Q: The target is a DUF6884 domain-containing protein: MSENTICIVPCGSKKIWDKEPEIGPTMAKNVYIGSFAGKCREYAEKFYPESWCILSAKYGFLFPEDIVPGPYNVSFNNKKSNPISLDELKAADSTQKLYKYDDIVVLGGKNYTKMVNDIFTDKHIYNPLSKCKGMGFMMQELNEAIKRNVPL

The starting binder is a nanobody: AVQLQASGGGFVQPGGSLRLSCAASGFTSDDYYVGWFRQAPGKEREFVSAIFWSGGSTYYADSVKGRFTISRDNSKNTVYLQMNSLRAEDTATYYCAATEGVLRFSPEYWSYWGQGTQVTVSS

This is the structural model for those sequences.
Amino acid sequence: MSENTICIVPCGSKKIWDKEPEIGPTMAKNVYIGSFAGKCREYAEKFYPESWCILSAKYGFLFPEDIVPGPYNVSFNNKKSNPISLDELKAADSTQKLYKYDDIVVLGGKNYTKMVNDIFTDKHIYNPLSKCKGMGFMMQELNEAIKRNVPL
Amino acid sequence: AVQLQASGGGFVQPGGSLRLSCAASGFTSDDYYVGWFRQAPGKEREFVSAIFWSGGSTYYADSVKGRFTISRDNSKNTVYLQMNSLRAEDTATYYCAATEGVLRFSPEYWSYWGQGTQVTVSS
């Protein structure tokens, strides 16, 4: 049942090039090094090891082994950074690959969840963190699920 | 406009070598990949190798690692694929391709394509 589910995790502003500026192109799964992004990745790798991806403000959906070329400073929270539009997301080939999944689990806050709902209007979309009052509580929920080896 | 011109295909015996060339022009930045795909009759086009233009990072399909080497010559805007220890299963039409931004291995993500060049490995 969960095998036809994809888990969408958020990106973050802290990226590997902040620590290793000369590492060059890097797999998407290794790019985002912030605490929340890292915990979401750990959760996704544990419960959805074959079916997770990252929603990037610059690139749209990134699969874990996609190679990101270098640092970038684009955020959904900063319109001046020119984040990927809803129309561009809907048209992207990586987005089209997600239609094969019946269910979508999205991790992160309201902005990421809204974006996913706007893209996939005919899919069942679940955010297990939607009732959390902030990032700290989200991290706690993810940690508890990982410890129990039971998805939220 | 982005242009890709592939050359260097031919006939070779098993164990032989060929070098393919791809002249690339028209890119607006150095953040792009140039690479090679191949397509055997009746099969899907598959990723062979790619090189990141700015930093020179290279990528290879498992089936060609250790036998093929991708390189670039910035002064000629040209990418080379040195193919050594060729096998019959390397027989295919080889396509030079380019993509900007994220490197993905499926051909539908690649924006620019050159004409194919035939590589035939047969005794």
């Amino acid at each position: 049942m969960s095998e036809n589910t994809i888990c969408i995790v958020p990106c973050g502003s802290k990226k590997i090039w902040d620590k290793e500026p000369e590492i060059g192109p890097t797999m998407a799964k290794n790019v985002y090094i912030g605490s929340f992004a890292g915990k979401c990745r750990e959760y996704a790798e544990k419960f959805y090891p074959e079916s997770w991806c990252i929603l990037s403000a610059k690139y749209g959906f990134l699969f874990p082994e996609d190679i990101v070329p270098g640092p970038y400073n684009v955020s959904f929270n900063n319109k001046k950074s020119n984040p990927i539009s809803l129309d561009e997301l809907k048209a992207a080939d990586s987005t089209q690959k997600l239609y094969k999944y019946d269910d979508i689990v999205v991790l992160g806050g309201k902005n990421y969840t809204k974006m996913v709902n706007d893209i996939f209007t005919d899919k069942h979309i679940y955010n297990p963190l939607s009732k959390c009052k902030g990032m700290g509580f989200m991290m706690q929920e993810l940690n508890e699920a990982i410890k129990r080896n039971v998805p939220l | 406009a982005v242009q890709l011109q592939a050359s260097g295909g031919g006939f070779v015996q098993p164990g032989g070598s060929l070098r393919l060339s791809c002249a690339a022009s028209g890119f607006t930045s150095d953040d792009y990949y140039v690479g090679w795909f191949r397509q055997a009759p009746g099969k899907e086009r598959e990723f062979v190798s790619a090189i990141f233009w700015s930093g020179g990072s290279t990528y290879y399909a498992d089936s060609v690692k250790g036998r093929f080497t991708i390189s670039r010559d910035n002064s000629k805007n040209t990418v080379y694929l040195q193919m050594n220890s060729l096998r019959a299963e390397d027989t295919a039409t080889y396509y030079c391709a380019a993509t900007e931004g994220v490197l993905r291995f499926s051909p539908e993500y690649w924006s620019y394509w050159g004409q194919g060049t035939q590589v035939t490995v047969s005794s």

How does it sit on the target?

A: It covers a loop surface including target P25, I67 and P69, and reaches the helical residues D93, S94 and K97. CDR2 rests against the loops, while CDR3 adds packing, hydrogen bonds and salt bridges. Numbering is sequential along each chain, not by an antibody scheme. Every structure and outcome here is computed rather than measured.

Q: Binder Y59 in CDR2 touches target I67, while R104 in CDR3 hydrogen-bonds to the target's F61 backbone and salt-bridges to its D66. Do Y to K at position 59 and R to Q at position 104 give better affinity?

A: No, predicted affinity is far poorer, and no reliable pose emerges. Neutral glutamine cannot form the salt bridge, though either replacement could be responsible.

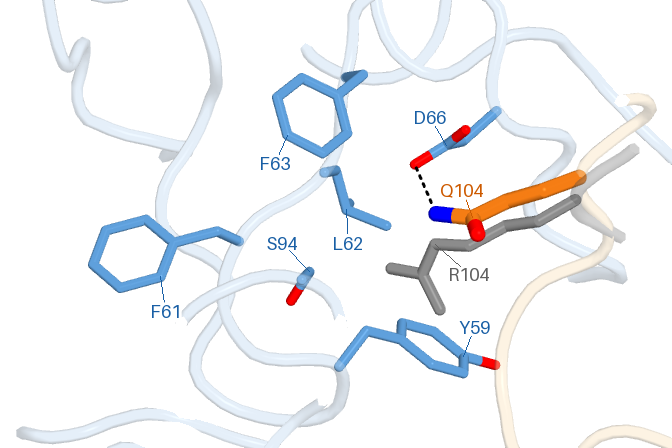
R to Q at position 104 near target F61 and D66, with the old side chain gray, the new orange and target residues blue. Only one of the repeated predictions is pictured each time, with dashes for its possible hydrogen bonds; a bond that most other predictions lack is treated as absent in the text.

Q: In CDR3, G101 grazes target I67 and P69, and V102 rests on target Y59, L62 and D66. Evaluate G to K at position 101 with V to L at position 102: better, worse or equivalent?

A: A far worse binder is predicted, with no dependable placement. The pair may be too bulky for this stretch of loop.

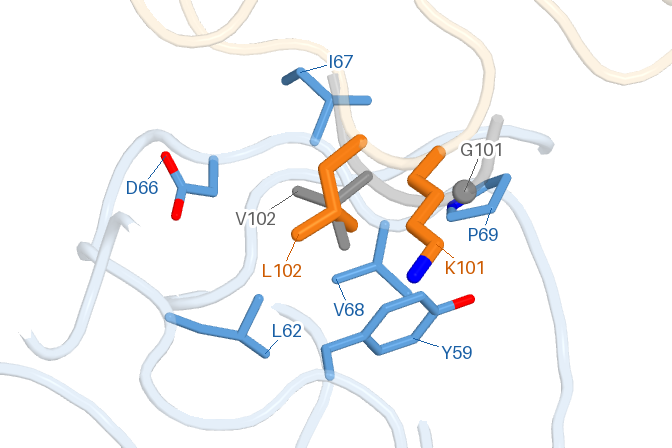
G to K at position 101 and V to L at position 102, near target L62 and I67.

Q: Is my colleague right that Y to V at position 59, the binder's contact with target I67, weakens binding?

A: Yes, predicted binding is weaker. The pose is uncertain, but valine may be too short to reach I67 as the ring does.

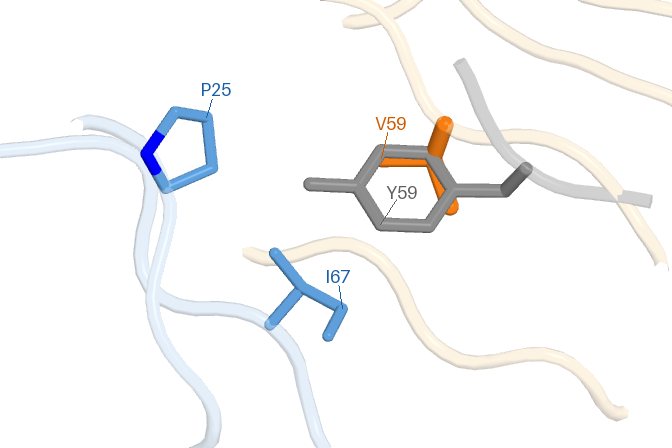
Y to V at position 59, near target P25 and I67.

Q: Would G to L at position 101 and V to F at position 102, facing target I67 and L62 respectively, compromise the hold?

A: Yes, severely, in the prediction. No trustworthy pose results. Both replacements are hydrophobic, so crowding seems plausible even without added charge.

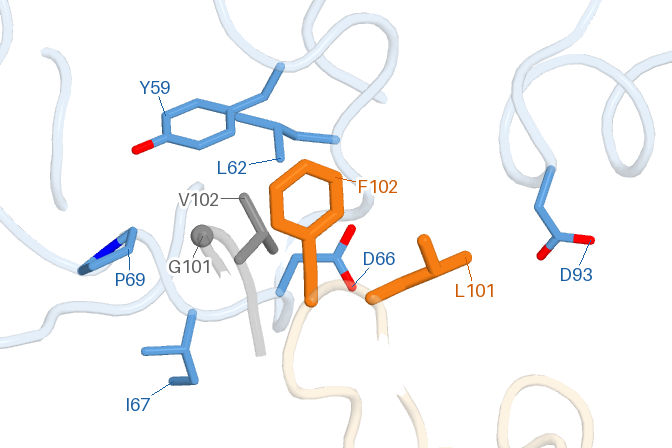
G to L at position 101 and V to F at position 102, near target L62 and I67.

Q: L103 in CDR3 lies against target I67, and their backbones share a hydrogen bond. Before I order L to I at position 103, does it hurt?

A: Yes, predicted binding suffers, and the placement is unclear. Isoleucine branches closer to the backbone, which may disturb that pairing.

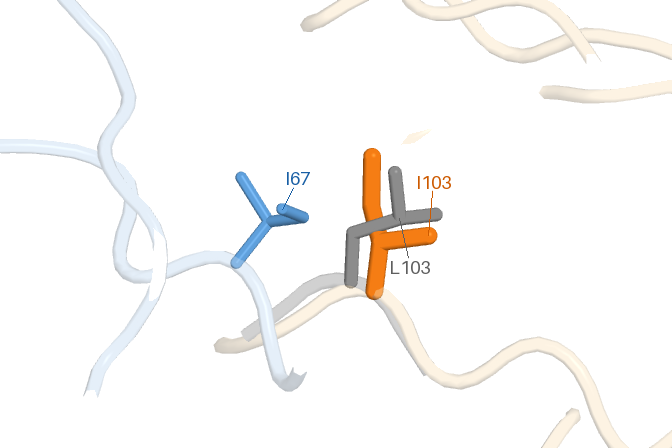
L to I at position 103, beside target I67.

Q: Does L to Y at position 103, at that same contact, give better affinity?

A: No, computed affinity is far poorer, without a settled pose. The large ring may fit against target I67 less well than leucine.

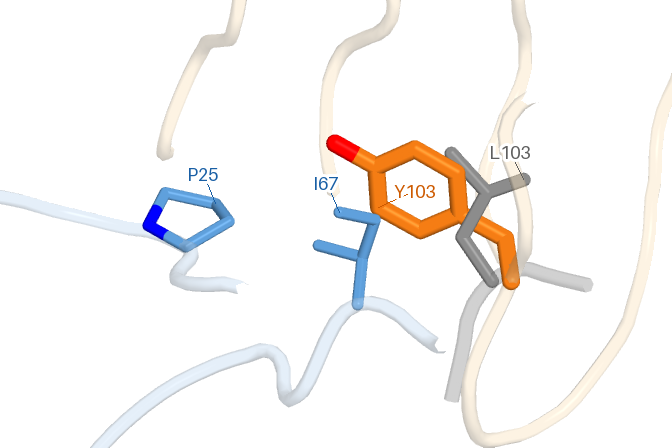
L to Y at position 103, near target P25 and I67.

Q: Neither S54 in CDR2 nor S106 in CDR3 steadily touches the target. How do you rate S to G at position 54 with S to E at position 106?

A: A better binder is predicted, and both replacements enter the working design. G54 makes no steady contact, while E106 brushes target K97. Attraction between opposite charges may help, as may glycine's backbone freedom, but neither replacement is isolated.

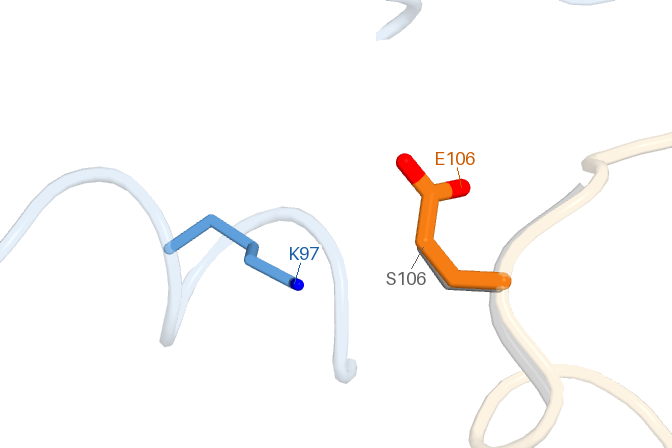
S to E at position 106, beside target K97.

Q: Is my colleague right to expect poorer binding from G to F at position 101 and V to I at position 102, which face target I67 and L62?

A: Yes, modelled binding is far poorer than the working design's, with no reliable pose. Every enlargement of this pair so far loses, suggesting limited room.

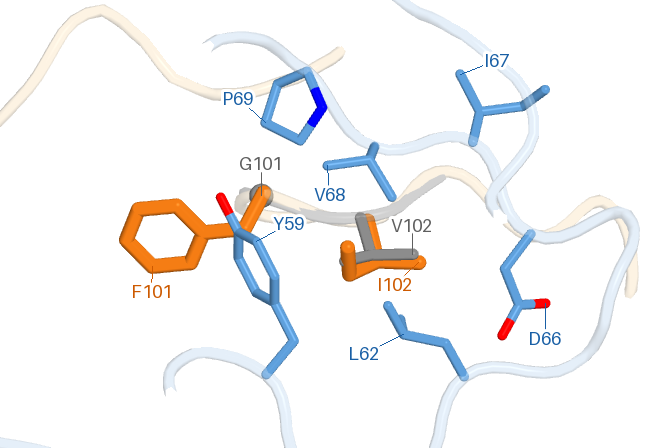
G to F at position 101 and V to I at position 102, near target L62 and I67.

Q: Y33 in CDR1 touches target P25, and Y109 in CDR3 spans target D93, S94 and K97. Would Y to I at position 33 with Y to K at position 109 compromise the hold?

A: Unlikely; the predicted hold is about the same, and the working design stays. I33 has no steady contact and K109 keeps only target K97, but binder V102 gains target I67 and V68, perhaps compensating.

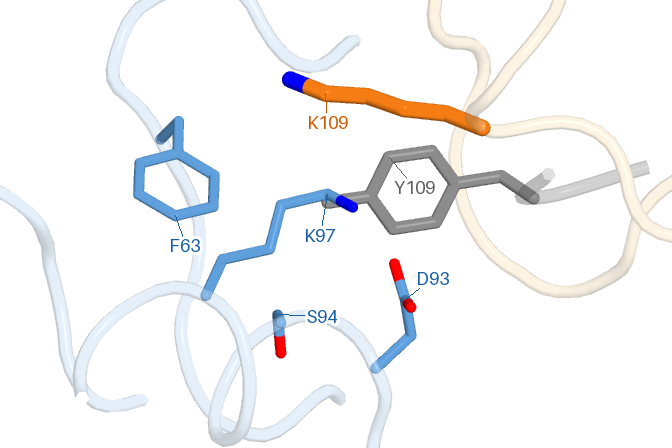
Y to K at position 109, near target D93, S94 and K97.

Q: Before I order L to G at position 103, does changing this partner of target I67 hurt?

A: Yes, predicted binding suffers greatly, and the pose is unresolved. Glycine removes the packing side chain and may loosen the hydrogen-bonded backbone.

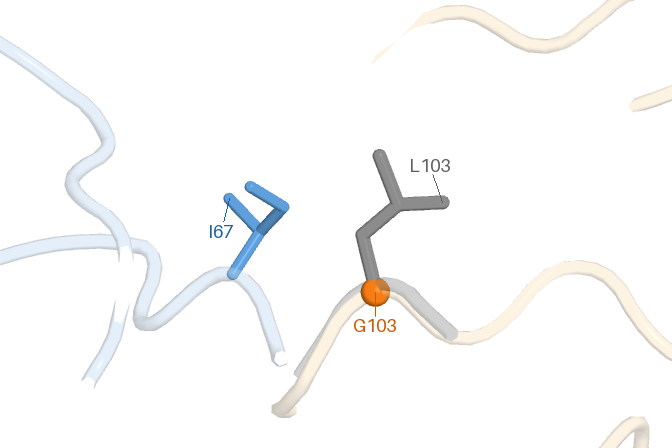
L to G at position 103, beside target I67.

Q: Do Y to R at position 33, by target P25, and R to M at position 104, by target F61 and D66, give better affinity?

A: No, computed affinity is far poorer, with no dependable placement. Methionine offers neither arginine's charge nor its hydrogen-bond donors, though binder R33 may also contribute.

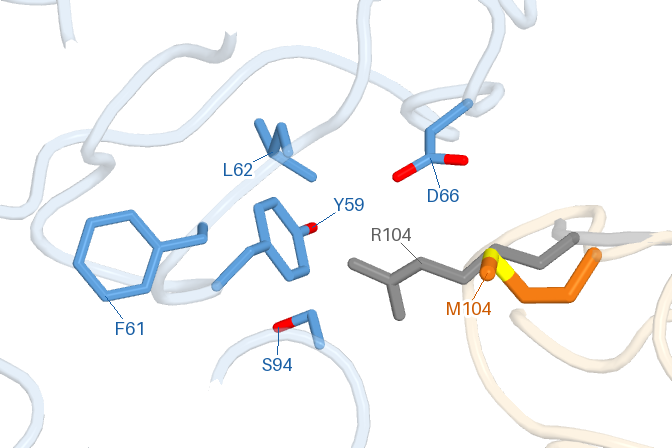
R to M at position 104, laid onto the earlier design's pose near target F61 and D66.

Q: Evaluate Y to F at position 33, the contact with target P25: better, worse or equivalent?

A: A far better binder is predicted, and this variant becomes the working design. F33 meets both target P25 and P69. Dropping the hydroxyl probably lets the ring settle against these nonpolar prolines.

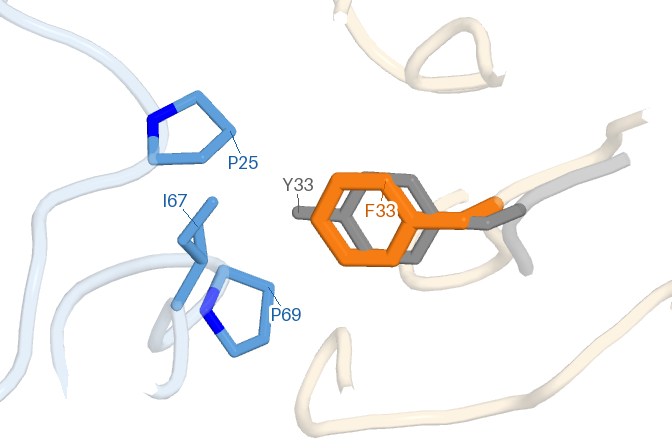
Y to F at position 33, near target P25, I67 and P69.

Q: Is my colleague right that F to L at position 33, against those two prolines, weakens binding?

A: Yes, predicted binding is weaker. L33 has no steady contact, and binder D31 loses target P69. Binder F52 gains target I67 and E106 salt-bridges to target K97, but these apparently cannot make up for the ring.

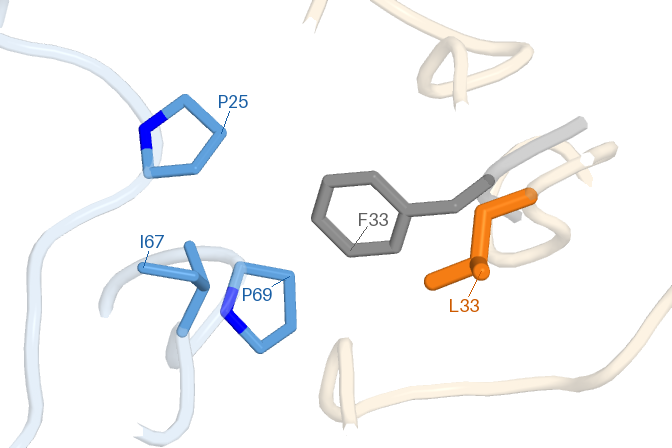
F to L at position 33, near target P25, I67 and P69.

Q: In CDR2, F52 covers target P25 and P69, and Y59 touches target I67. Would F to W at position 52 with Y to F at position 59 compromise the hold?

A: Yes, the modelled hold weakens. W52 keeps both prolines and F59 adds target P25 to I67, yet binder D31 loses target P69. The larger ring may shift the binder, though the two effects cannot be separated.

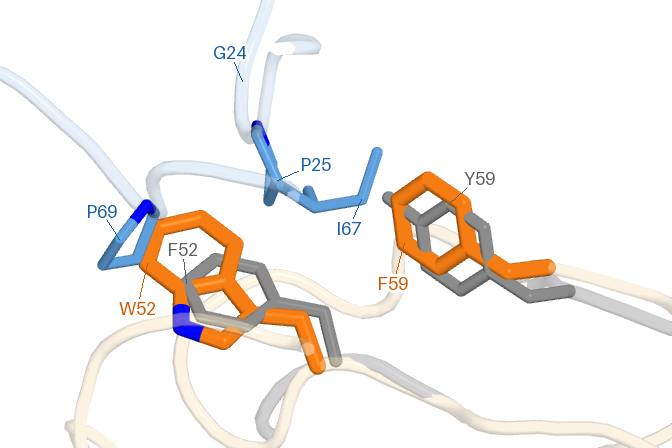
F to W at position 52 and Y to F at position 59, near target P25, I67 and P69.

Q: Before I order F to E at position 52, on the same prolines, does it hurt?

A: Yes, predicted binding suffers greatly. E52 retains only target P25, and binder D31 again loses target P69. A carboxylate probably suits this nonpolar patch poorly.

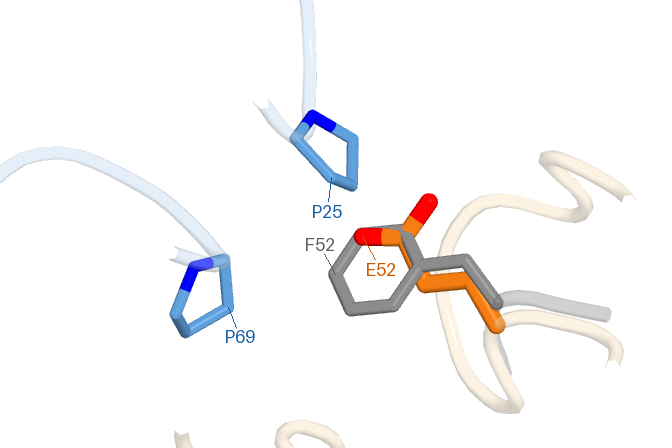
F to E at position 52, near target P25 and P69.

Q: Does R to K at position 104, the partner of target F61 and D66, give better affinity?

A: No, computed affinity is far poorer. Lysine keeps the hydrogen bond, packing and salt bridge, so the contacts don't explain the loss. Arginine's broad, flat charged group may matter.

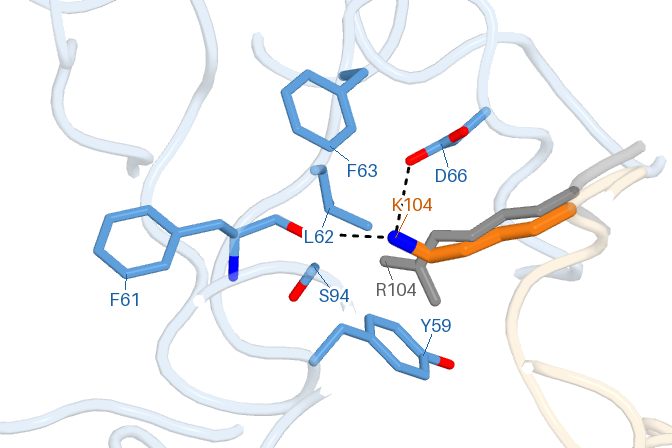
R to K at position 104, near target F61 and D66.

Q: In CDR3, L103 pairs with target I67, and F105 skims target E65 and I67. How do you rate L to Y at position 103 with F to H at position 105?

A: A far worse binder is predicted. Y103 keeps the backbone bond and packing, while H105 makes no steady contact. Tyrosine alone is costly in the starting design, so it probably contributes here.

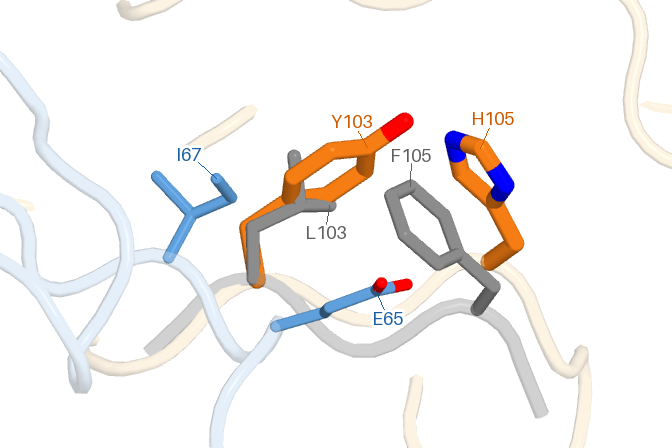
L to Y at position 103 and F to H at position 105, near target E65 and I67.

Q: Which design is best overall?

A: The one carrying Y to F at position 33, S to G at position 54 and S to E at position 106: AVQLQASGGGFVQPGGSLRLSCAASGFTSDDYFVGWFRQAPGKEREFVSAIFWGGGSTYYADSVKGRFTISRDNSKNTVYLQMNSLRAEDTATYYCAATEGVLRFEPEYWSYWGQGTQVTVSS

It is predicted to bind far better than the start, with a confidently modelled interface.

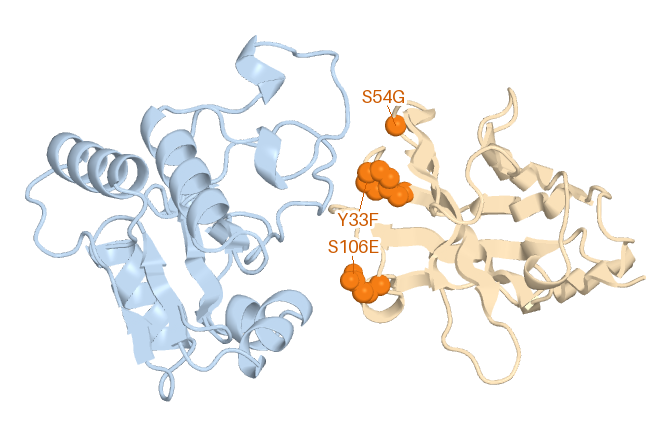
The final complex, with the target pale blue, the binder pale orange and side chains that differ from the start as orange spheres.

Q: What does this target want from a binder?

A: The predictions favor phenylalanines at binder positions 33 and 52 against target P25 and P69, and tyrosine at 59 against target I67. In CDR3 they favor compact G101 and V102, leucine at 103 along target I67, and specifically arginine at 104 for target F61 and D66. Near target K97, binder E108 supplies a salt bridge, and E106 is favored together with G54. Binder position 109 seems more tolerant, judging from one paired variant.

The predictions argue against enlarging 101 and 102 together, putting leucine at 33, shortening 59 to valine or placing an acid at 52. Even conservative replacements at 103 and 104 are expected to weaken binding.